The target is a DsbA family protein from Lactobacillaceae, possibly a single domain of it. The binding site combines helical positions, including a nonpolar patch and several charged side chains, with the loops around them. All structures and outcomes here were computed, with each effect judged by comparing predicted interfaces, and none was measured.

Target sequence: MSLDLSDRDTLTFGDVNAPHEVTVITNMACPFCRKWYENNFDKLKSEVQSGNLLAHFKFLDKDKEDLQDGNLAHEYIDYSNPNQAIEFVKAAFDIQPEWHRLPKPDAEAFLNDHFDIQKVNDIDFLASVKANIEAFGVPSVPTIVYDGDAHSDSNFTLPD

Starting binder, a 64-residue minibinder: SYAEYLAKEFGGNVDALVDFIRDLLGNEKTAEERIKELIEALKKGESPAEAMYEFFEKLAEKYQ

Predicted structure:
Amino acid sequence: MSLDLSDRDTLTFGDVNAPHEVTVITNMACPFCRKWYENNFDKLKSEVQSGNLLAHFKFLDKDKEDLQDGNLAHEYIDYSNPNQAIEFVKAAFDIQPEWHRLPKPDAEAFLNDHFDIQKVNDIDFLASVKANIEAFGVPSVPTIVYDGDAHSDSNFTLPD
Amino acid sequence: SYAEYLAKEFGGNVDALVDFIRDLLGNEKTAEERIKELIEALKKGESPAEAMYEFFEKLAEKYQ
């Protein structure tokens, strides 16, 4: 099963002809996902801007109790507006500790008030994204697929 | 594994590990609960590397 990278359920940035390609499979409430993003975002952005890297972001709902607020946050990712969507993701990661463990109604209020955004994805859509990612064989978040090779430990860093 | 990597990175430096846990978890209550668990494991005379490894494995089960 191949990973679905269509613009309908993937945030994509960079030149389709770039020599390298990365898919970041993440959950917005995962602290290890936040640390990976913090450690690698500047490199990713620089490589995308230089034409060296085509980057994809996919958001995986997880059945884990401690990731439910991340699943909630994925309802707000507007795939029709990827530049605004990635700014939301970055800003939410930057303050993840303030919201990622709140009771779900409080996390929802936090996201609505803090980011001036609205839910745009229903649960059936997110379940279909989850099903495709799981059929590809992703065991955990974060998972970084770099040039076709999946890395599911959190210490993988983007090559120079 | 990432747990093995982190355990080796800190090399028994408890203060650095506590700072990392607080930064990783962010929520003071959650971080302090996990730090207490780690300190209790160290008090039992378990090896620091094994205690750190098991600690990070539990975090991976919760969040990954």

At the start, binder L24 and Y63 rested against target P31 and F32, and binder Y2, L59 and Q64 also touched F32. Salt bridges joined binder D23 to target K35 and binder K62 to target D66. This sequence was the first lead, and each design was made from and compared with the current lead.

## Design 1: L59P + E61D

The calculation strongly disfavored L59P + E61D. Both sites lie in binder helix 4, where L59 had leaned on target F32 and the E61 backbone had hydrogen-bonded to target K64. The variant could not be placed reliably. Proline lacks the amide hydrogen a helix needs, and aspartate is a poor helix former, so either may have distorted this segment.

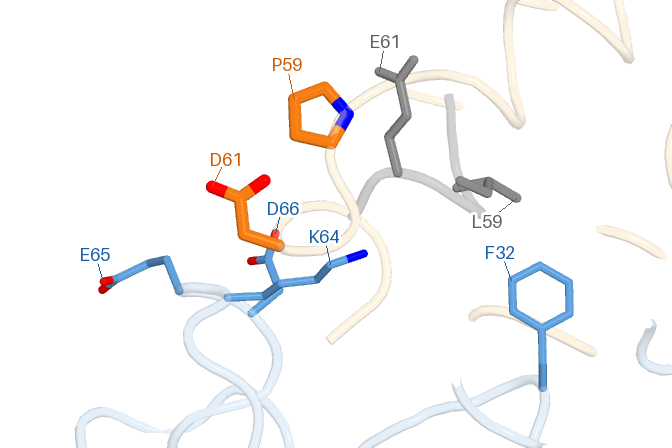
L59P + E61D near target F32, K64 and D66, overlaid on the earlier pose, with old side chains gray, new ones orange and target residues blue. Here and below, any dashes link polar atoms that lie close in one sampled model; the text counts only contacts that most of the models share.

## Design 2: L25F + Y63E

With L25F + Y63E, the modelled interface deteriorated sharply, leaving no dependable binding mode. L25, in binder helix 2, had only grazed the target, whereas Y63 in helix 4 had covered target P31, F32 and D66. Glutamate would put a negative charge beside that aspartate and remove an aromatic surface, although the bulkier F25 may share the blame.

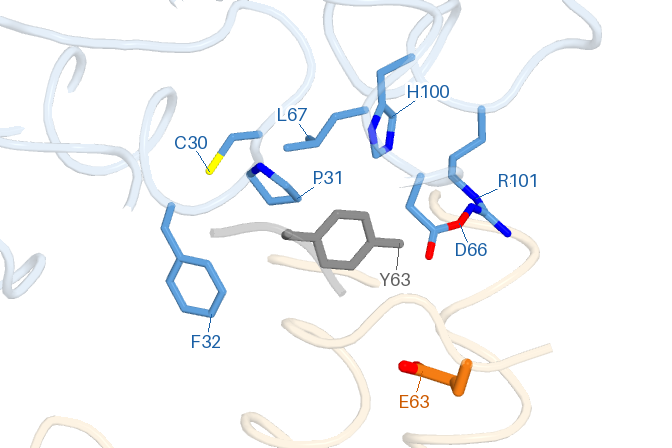
Y63E overlaid on the earlier pose, near target P31, F32 and D66.

## Design 3: L24H + E61D

L24H + E61D was predicted to be very harmful. L24 of binder helix 2 had nestled against target P31, F32 and K35, and the variant's position was uncertain. Polar histidine probably suits this greasy patch poorly, but the recurring E61D prevented a clean attribution.

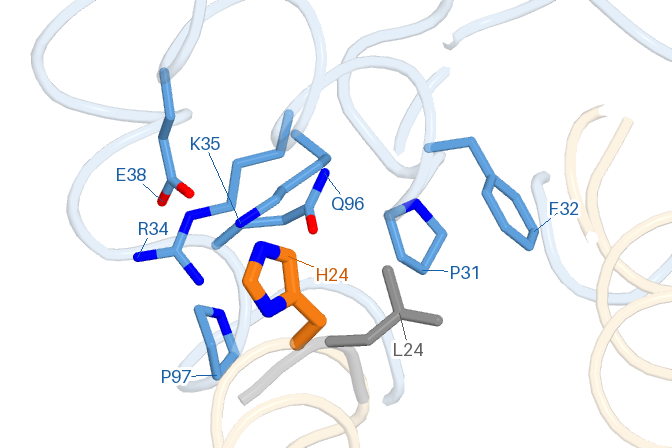
L24H with target P31, F32, R34 and K35.

## Design 4: N27Q + Y63N

The binder carrying N27Q + Y63N was predicted to bind much worse and had no well-defined placement. Its loop residue N27 had merely brushed target P97. The likelier cause was the loss of the Y63 ring from target P31 and F32, a surface that small, polar asparagine could hardly cover even without a repelling charge.

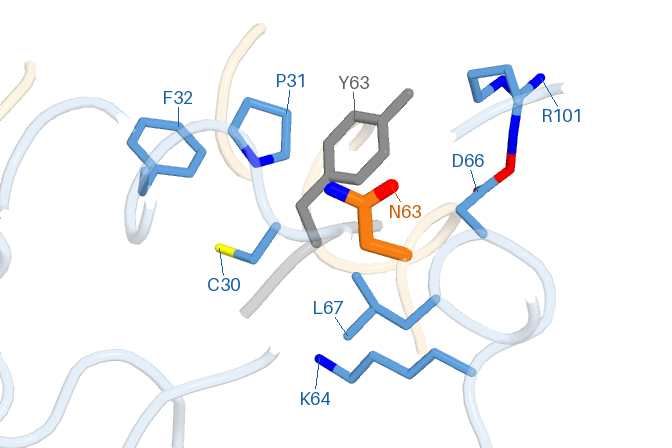
Y63N overlaid on the earlier pose, beside target P31, F32 and D66.

## Design 5: D23W + Q64W

D23W + Q64W was heavily disfavored by the calculation, which found no convincing complex. Tryptophan could not preserve the salt bridge from D23, in binder helix 2, to target K35. At the binder's C-terminus, Q64 had touched target F32 and hydrogen-bonded to the V141 backbone, and a large indole may not have fitted there.

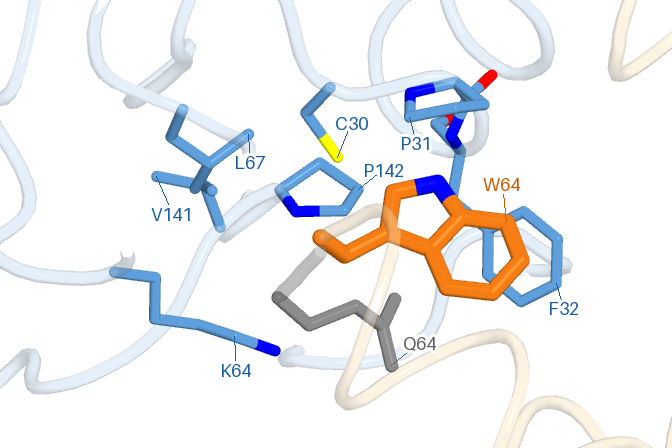
Q64W among target P31, F32, V141 and P142.

## Design 6: D23E + Q64M

D23E + Q64M was predicted to be harmless, though no gain, and the current lead stayed. Binder E23 kept the salt bridge to target K35 but lost a backbone hydrogen bond to target R34. Binder M64 traded the glutamine side-chain bond for nonpolar contact with target V141, retaining its backbone bonds to target K62 and V141. Preserving charge at one site and a slender shape at the other apparently sufficed.

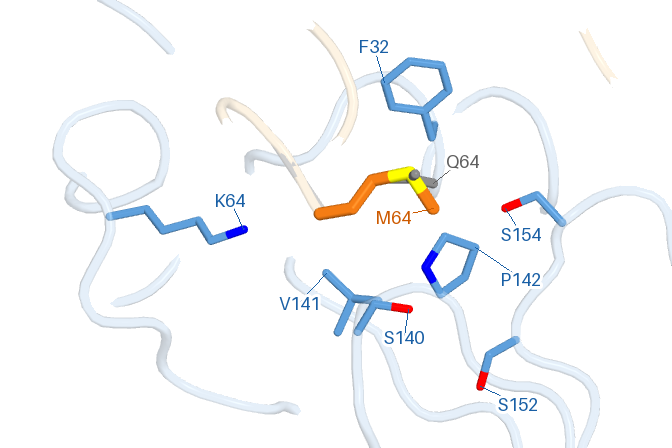
Q64M beside target F32, S140 and V141.

## Design 7: Y5H + A60Y

The modelled interface was essentially unchanged by Y5H + A60Y, and neither mutation was kept. In binder helix 1, H5 maintained contact with target N155 and added a hydrogen bond. In helix 4, Y60 reached target F32, which alanine had scarcely met, and bonded to the S154 backbone. Meanwhile, binder Q64 lost its F32 contact and its side-chain bond to target V141, perhaps cancelling the gains.

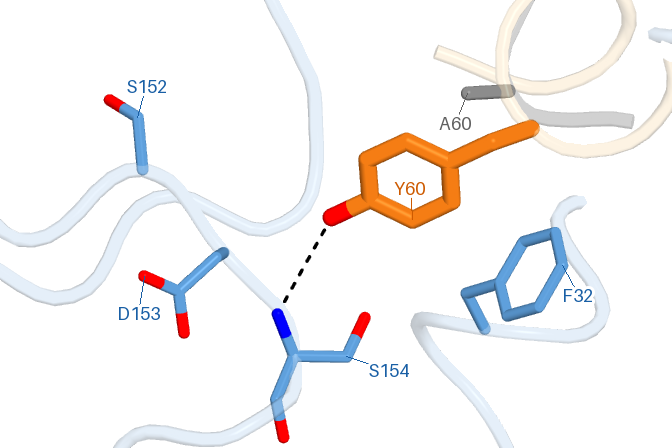
A60Y with target F32, D153 and S154.

## Design 8: Y2L + E61Q

Y2L + E61Q was predicted to bind about as well as the current lead, which was retained. In binder helix 1, L2 gave up the tyrosine's contacts with target F32, S154 and N155. Binder Q61 preserved the backbone bond to target K64, suggesting that this position needed no negative charge. A new salt bridge from binder E28 to target R101 may have offset the loss.

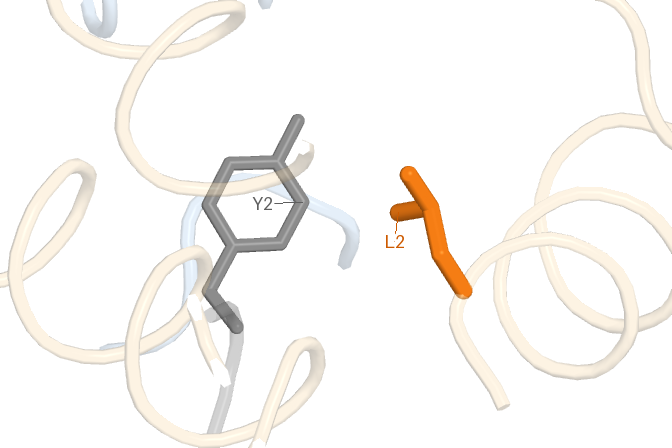
Y2L, with the old binder overlaid on the new pose and no target residue near enough to show.

## Design 9: E61V + K62Y

The calculation disfavored E61V + K62Y and could not settle on a binding mode. Tyrosine removed the positive charge through which K62, in binder helix 4, had paired with target D66. Branched valine may also have weakened the helix where its backbone met target K64.

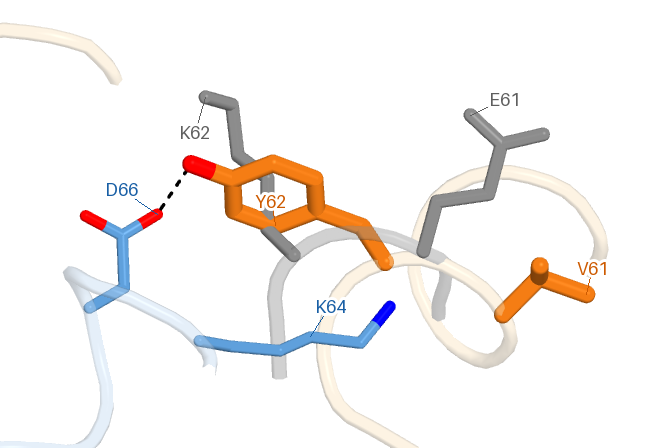
E61V + K62Y near target K64 and D66.

## Design 10: Y5L + D23Y

Y5L + D23Y was predicted to be harmful, and its placement was unreliable. Binder Y5 had lain against target N155, while D23 had paired with target K35. Both aromatic replacements of D23 accompanied losses and glutamate did not, which suggests a need for the acid, although none was tested alone.

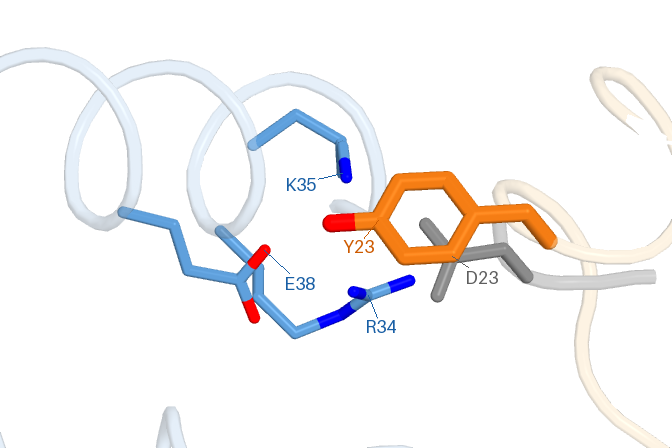
D23Y overlaid on the earlier pose, near target R34, K35 and E38.

## Design 11: L24Y + K62N

The modelled interface deteriorated greatly with L24Y + K62N, and no trustworthy pose emerged. Tyrosine may have been too large for the space binder L24 filled beside target P31 and F32. Neutral asparagine also could not form the salt bridge to target D66, so either mutation could explain the result.

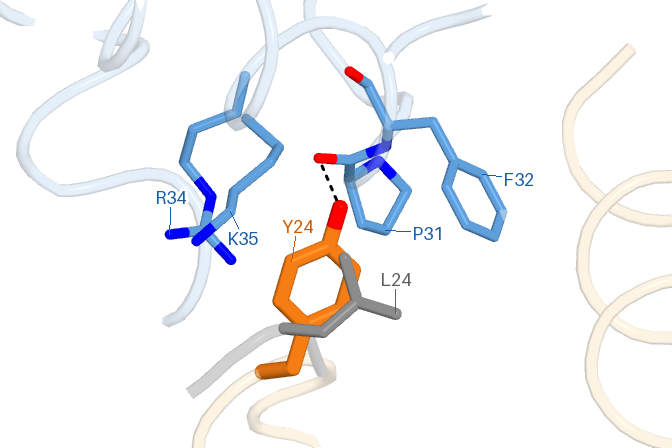
L24Y against target P31, F32, R34 and K35.

## Design 12: T30E + K62R

T30E + K62R improved the modelled interface and became the current lead. In binder helix 3, T30 had hardly reached target R101, but the longer, acidic E30 lay against it and formed a salt bridge. Binder R62 kept the pairing with target D66, despite sitting near the like-charged R101. Binder L25 also gained contact with target P31, and Y63 with target H100. The added charge pair is a plausible cause, though its effect was not isolated.

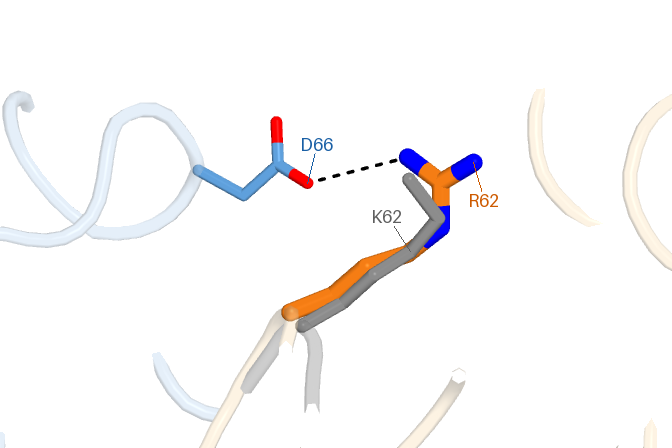
K62R beside target D66.

## Design 13: G11A + G45Y

G11A + G45Y was predicted to be helpful, and both mutations were carried forward. These binder loop positions made no lasting contact with the target before or after. Elsewhere, binder E30 gained a hydrogen bond to target H100, while Y63 lost contact with target H100 and R101. Replacing flexible glycines may have steadied the binder, but the contacts offer no direct explanation.

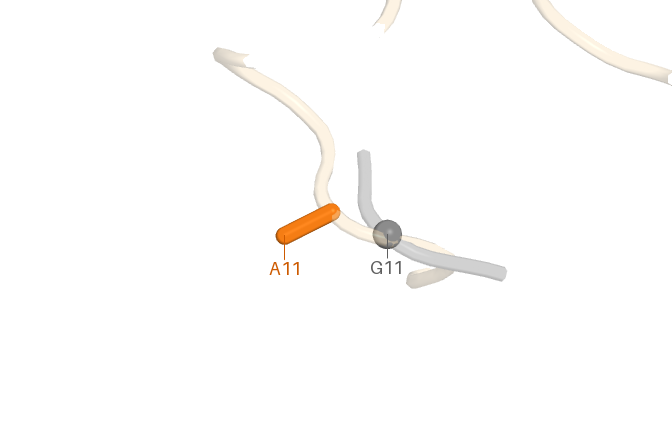
G11A, with no target residue close enough to draw.

## Design 14: N27G + P48N

With N27G + P48N, the binder was predicted to bind worse. In the current lead, binder N27 hydrogen-bonded to the backbone of target P97, and glycine left only a glancing contact. Position 48, in binder helix 4, stayed clear of the target. The missing bond may account for the decline, as may greater flexibility in the binder.

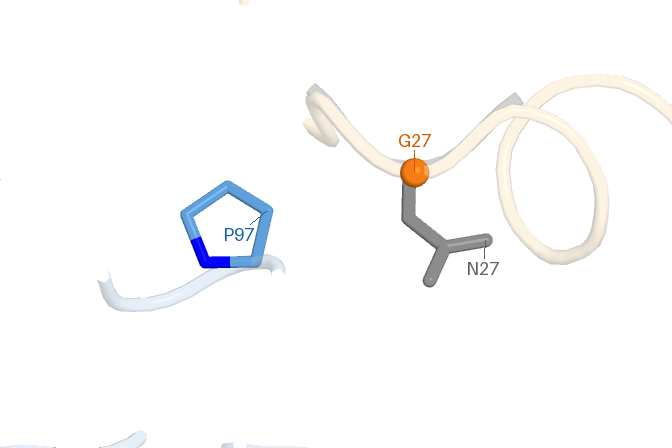
N27G next to target P97.

## Design 15: L17A + A60G

The calculation favored L17A + A60G, making it the current lead. Position 17, in binder helix 2, had no persistent target contact in either form. The backbone of binder A60 had by then been hydrogen-bonded to target K64, which G60 only skimmed. The contacts therefore do not explain the gain, though smaller side chains might have let the helices settle differently.

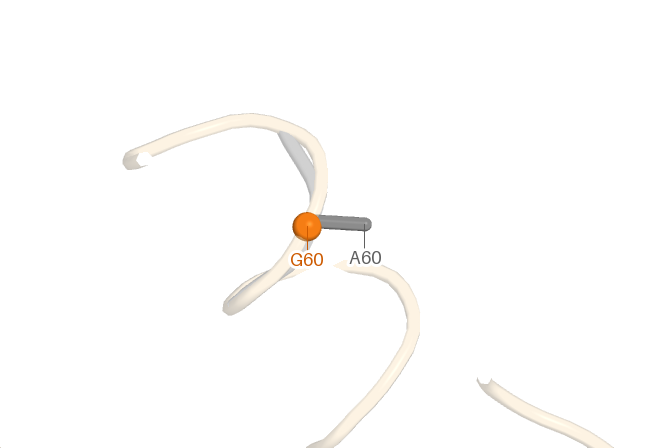
A60G, with no target residue within drawing range.

## Design 16: L25F + R62K

L25F + R62K was predicted to bind far worse. Binder F25 still touched target P31, and binder K62 still paired with target D66, although binder E30 no longer lay against target R101. These modest changes hardly explain so large a loss. Lysine had served at position 62 in the starting binder, while L25F had now appeared in two much poorer designs, making its bulk the stronger suspect.

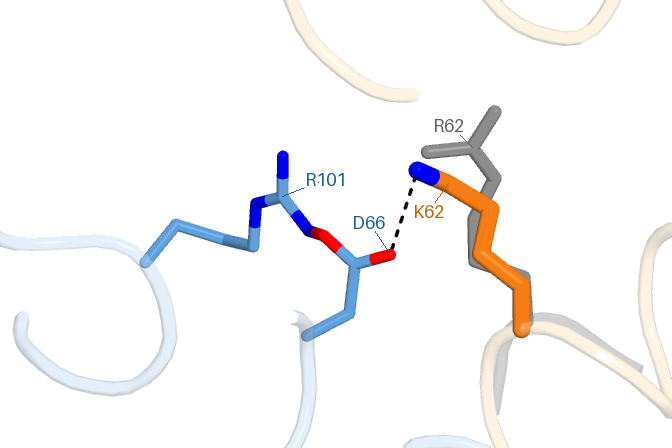
R62K with target D66 and R101.

## Design 17: L25E + R34L

L25E + R34L was predicted to be severely harmful. Binder E25 lost the leucine's contact with target P31, and the hydrogen bonds from binder N27 to target P97 and binder E30 to target H100 disappeared. In binder helix 3, R34L removed a positive charge near target R101. Neither that relief nor new contacts, from binder F20 to target F32 and binder Y63 to target R101, compensated. A charge beside nonpolar P31 probably unsettled this edge of the interface.

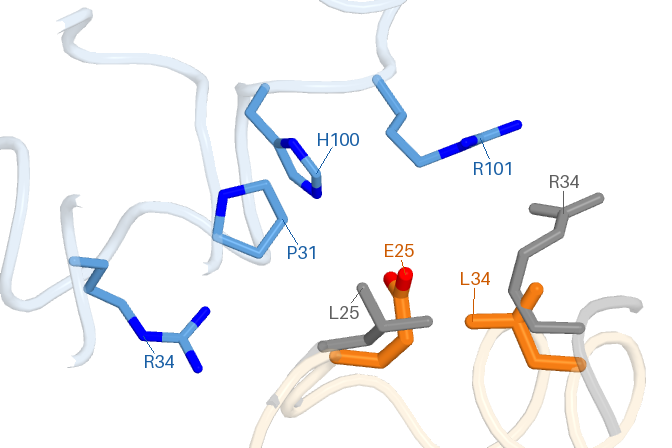
L25E + R34L near target P31, R34, H100 and R101.

## What the target wants

The best design was design 15, carrying G11A + L17A + T30E + G45Y + A60G + K62R. It had a confidently modelled interface and was predicted to bind far better than the starting binder.

Final sequence: SYAEYLAKEFAGNVDAAVDFIRDLLGNEKEAEERIKELIEALKKYESPAEAMYEFFEKLGERYQ

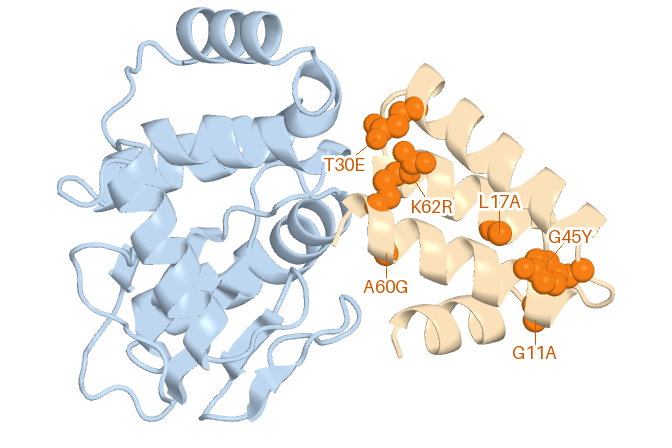
The final complex, with the target pale blue, the binder pale orange and side chains that differ from the start shown as orange spheres.

Because mutations came in pairs, the preferences of single positions remain inferences. The predictions favor a nonpolar core over target P31 and F32, formed by leucines at binder positions 24, 25 and 59 and tyrosine at 63. Around it, they favor complementary charges: an acid at binder 23 for target K35, glutamate at 30 for target R101 and H100, and arginine or lysine at 62 for target D66.

Backbone bonds complete the modelled site. Binder N27 reaches the main chain of target P97, and glutamine or methionine at binder 64 allows main-chain pairing with target V141. Binder positions 2, 5 and 60 appeared more permissive. The predictions argue against polar or bulkier replacements for the core leucines, loss of the Y63 ring, aromatics in place of the salt-bridging residues, tryptophan at the C-terminus and poor helix formers at binder 59 and 61.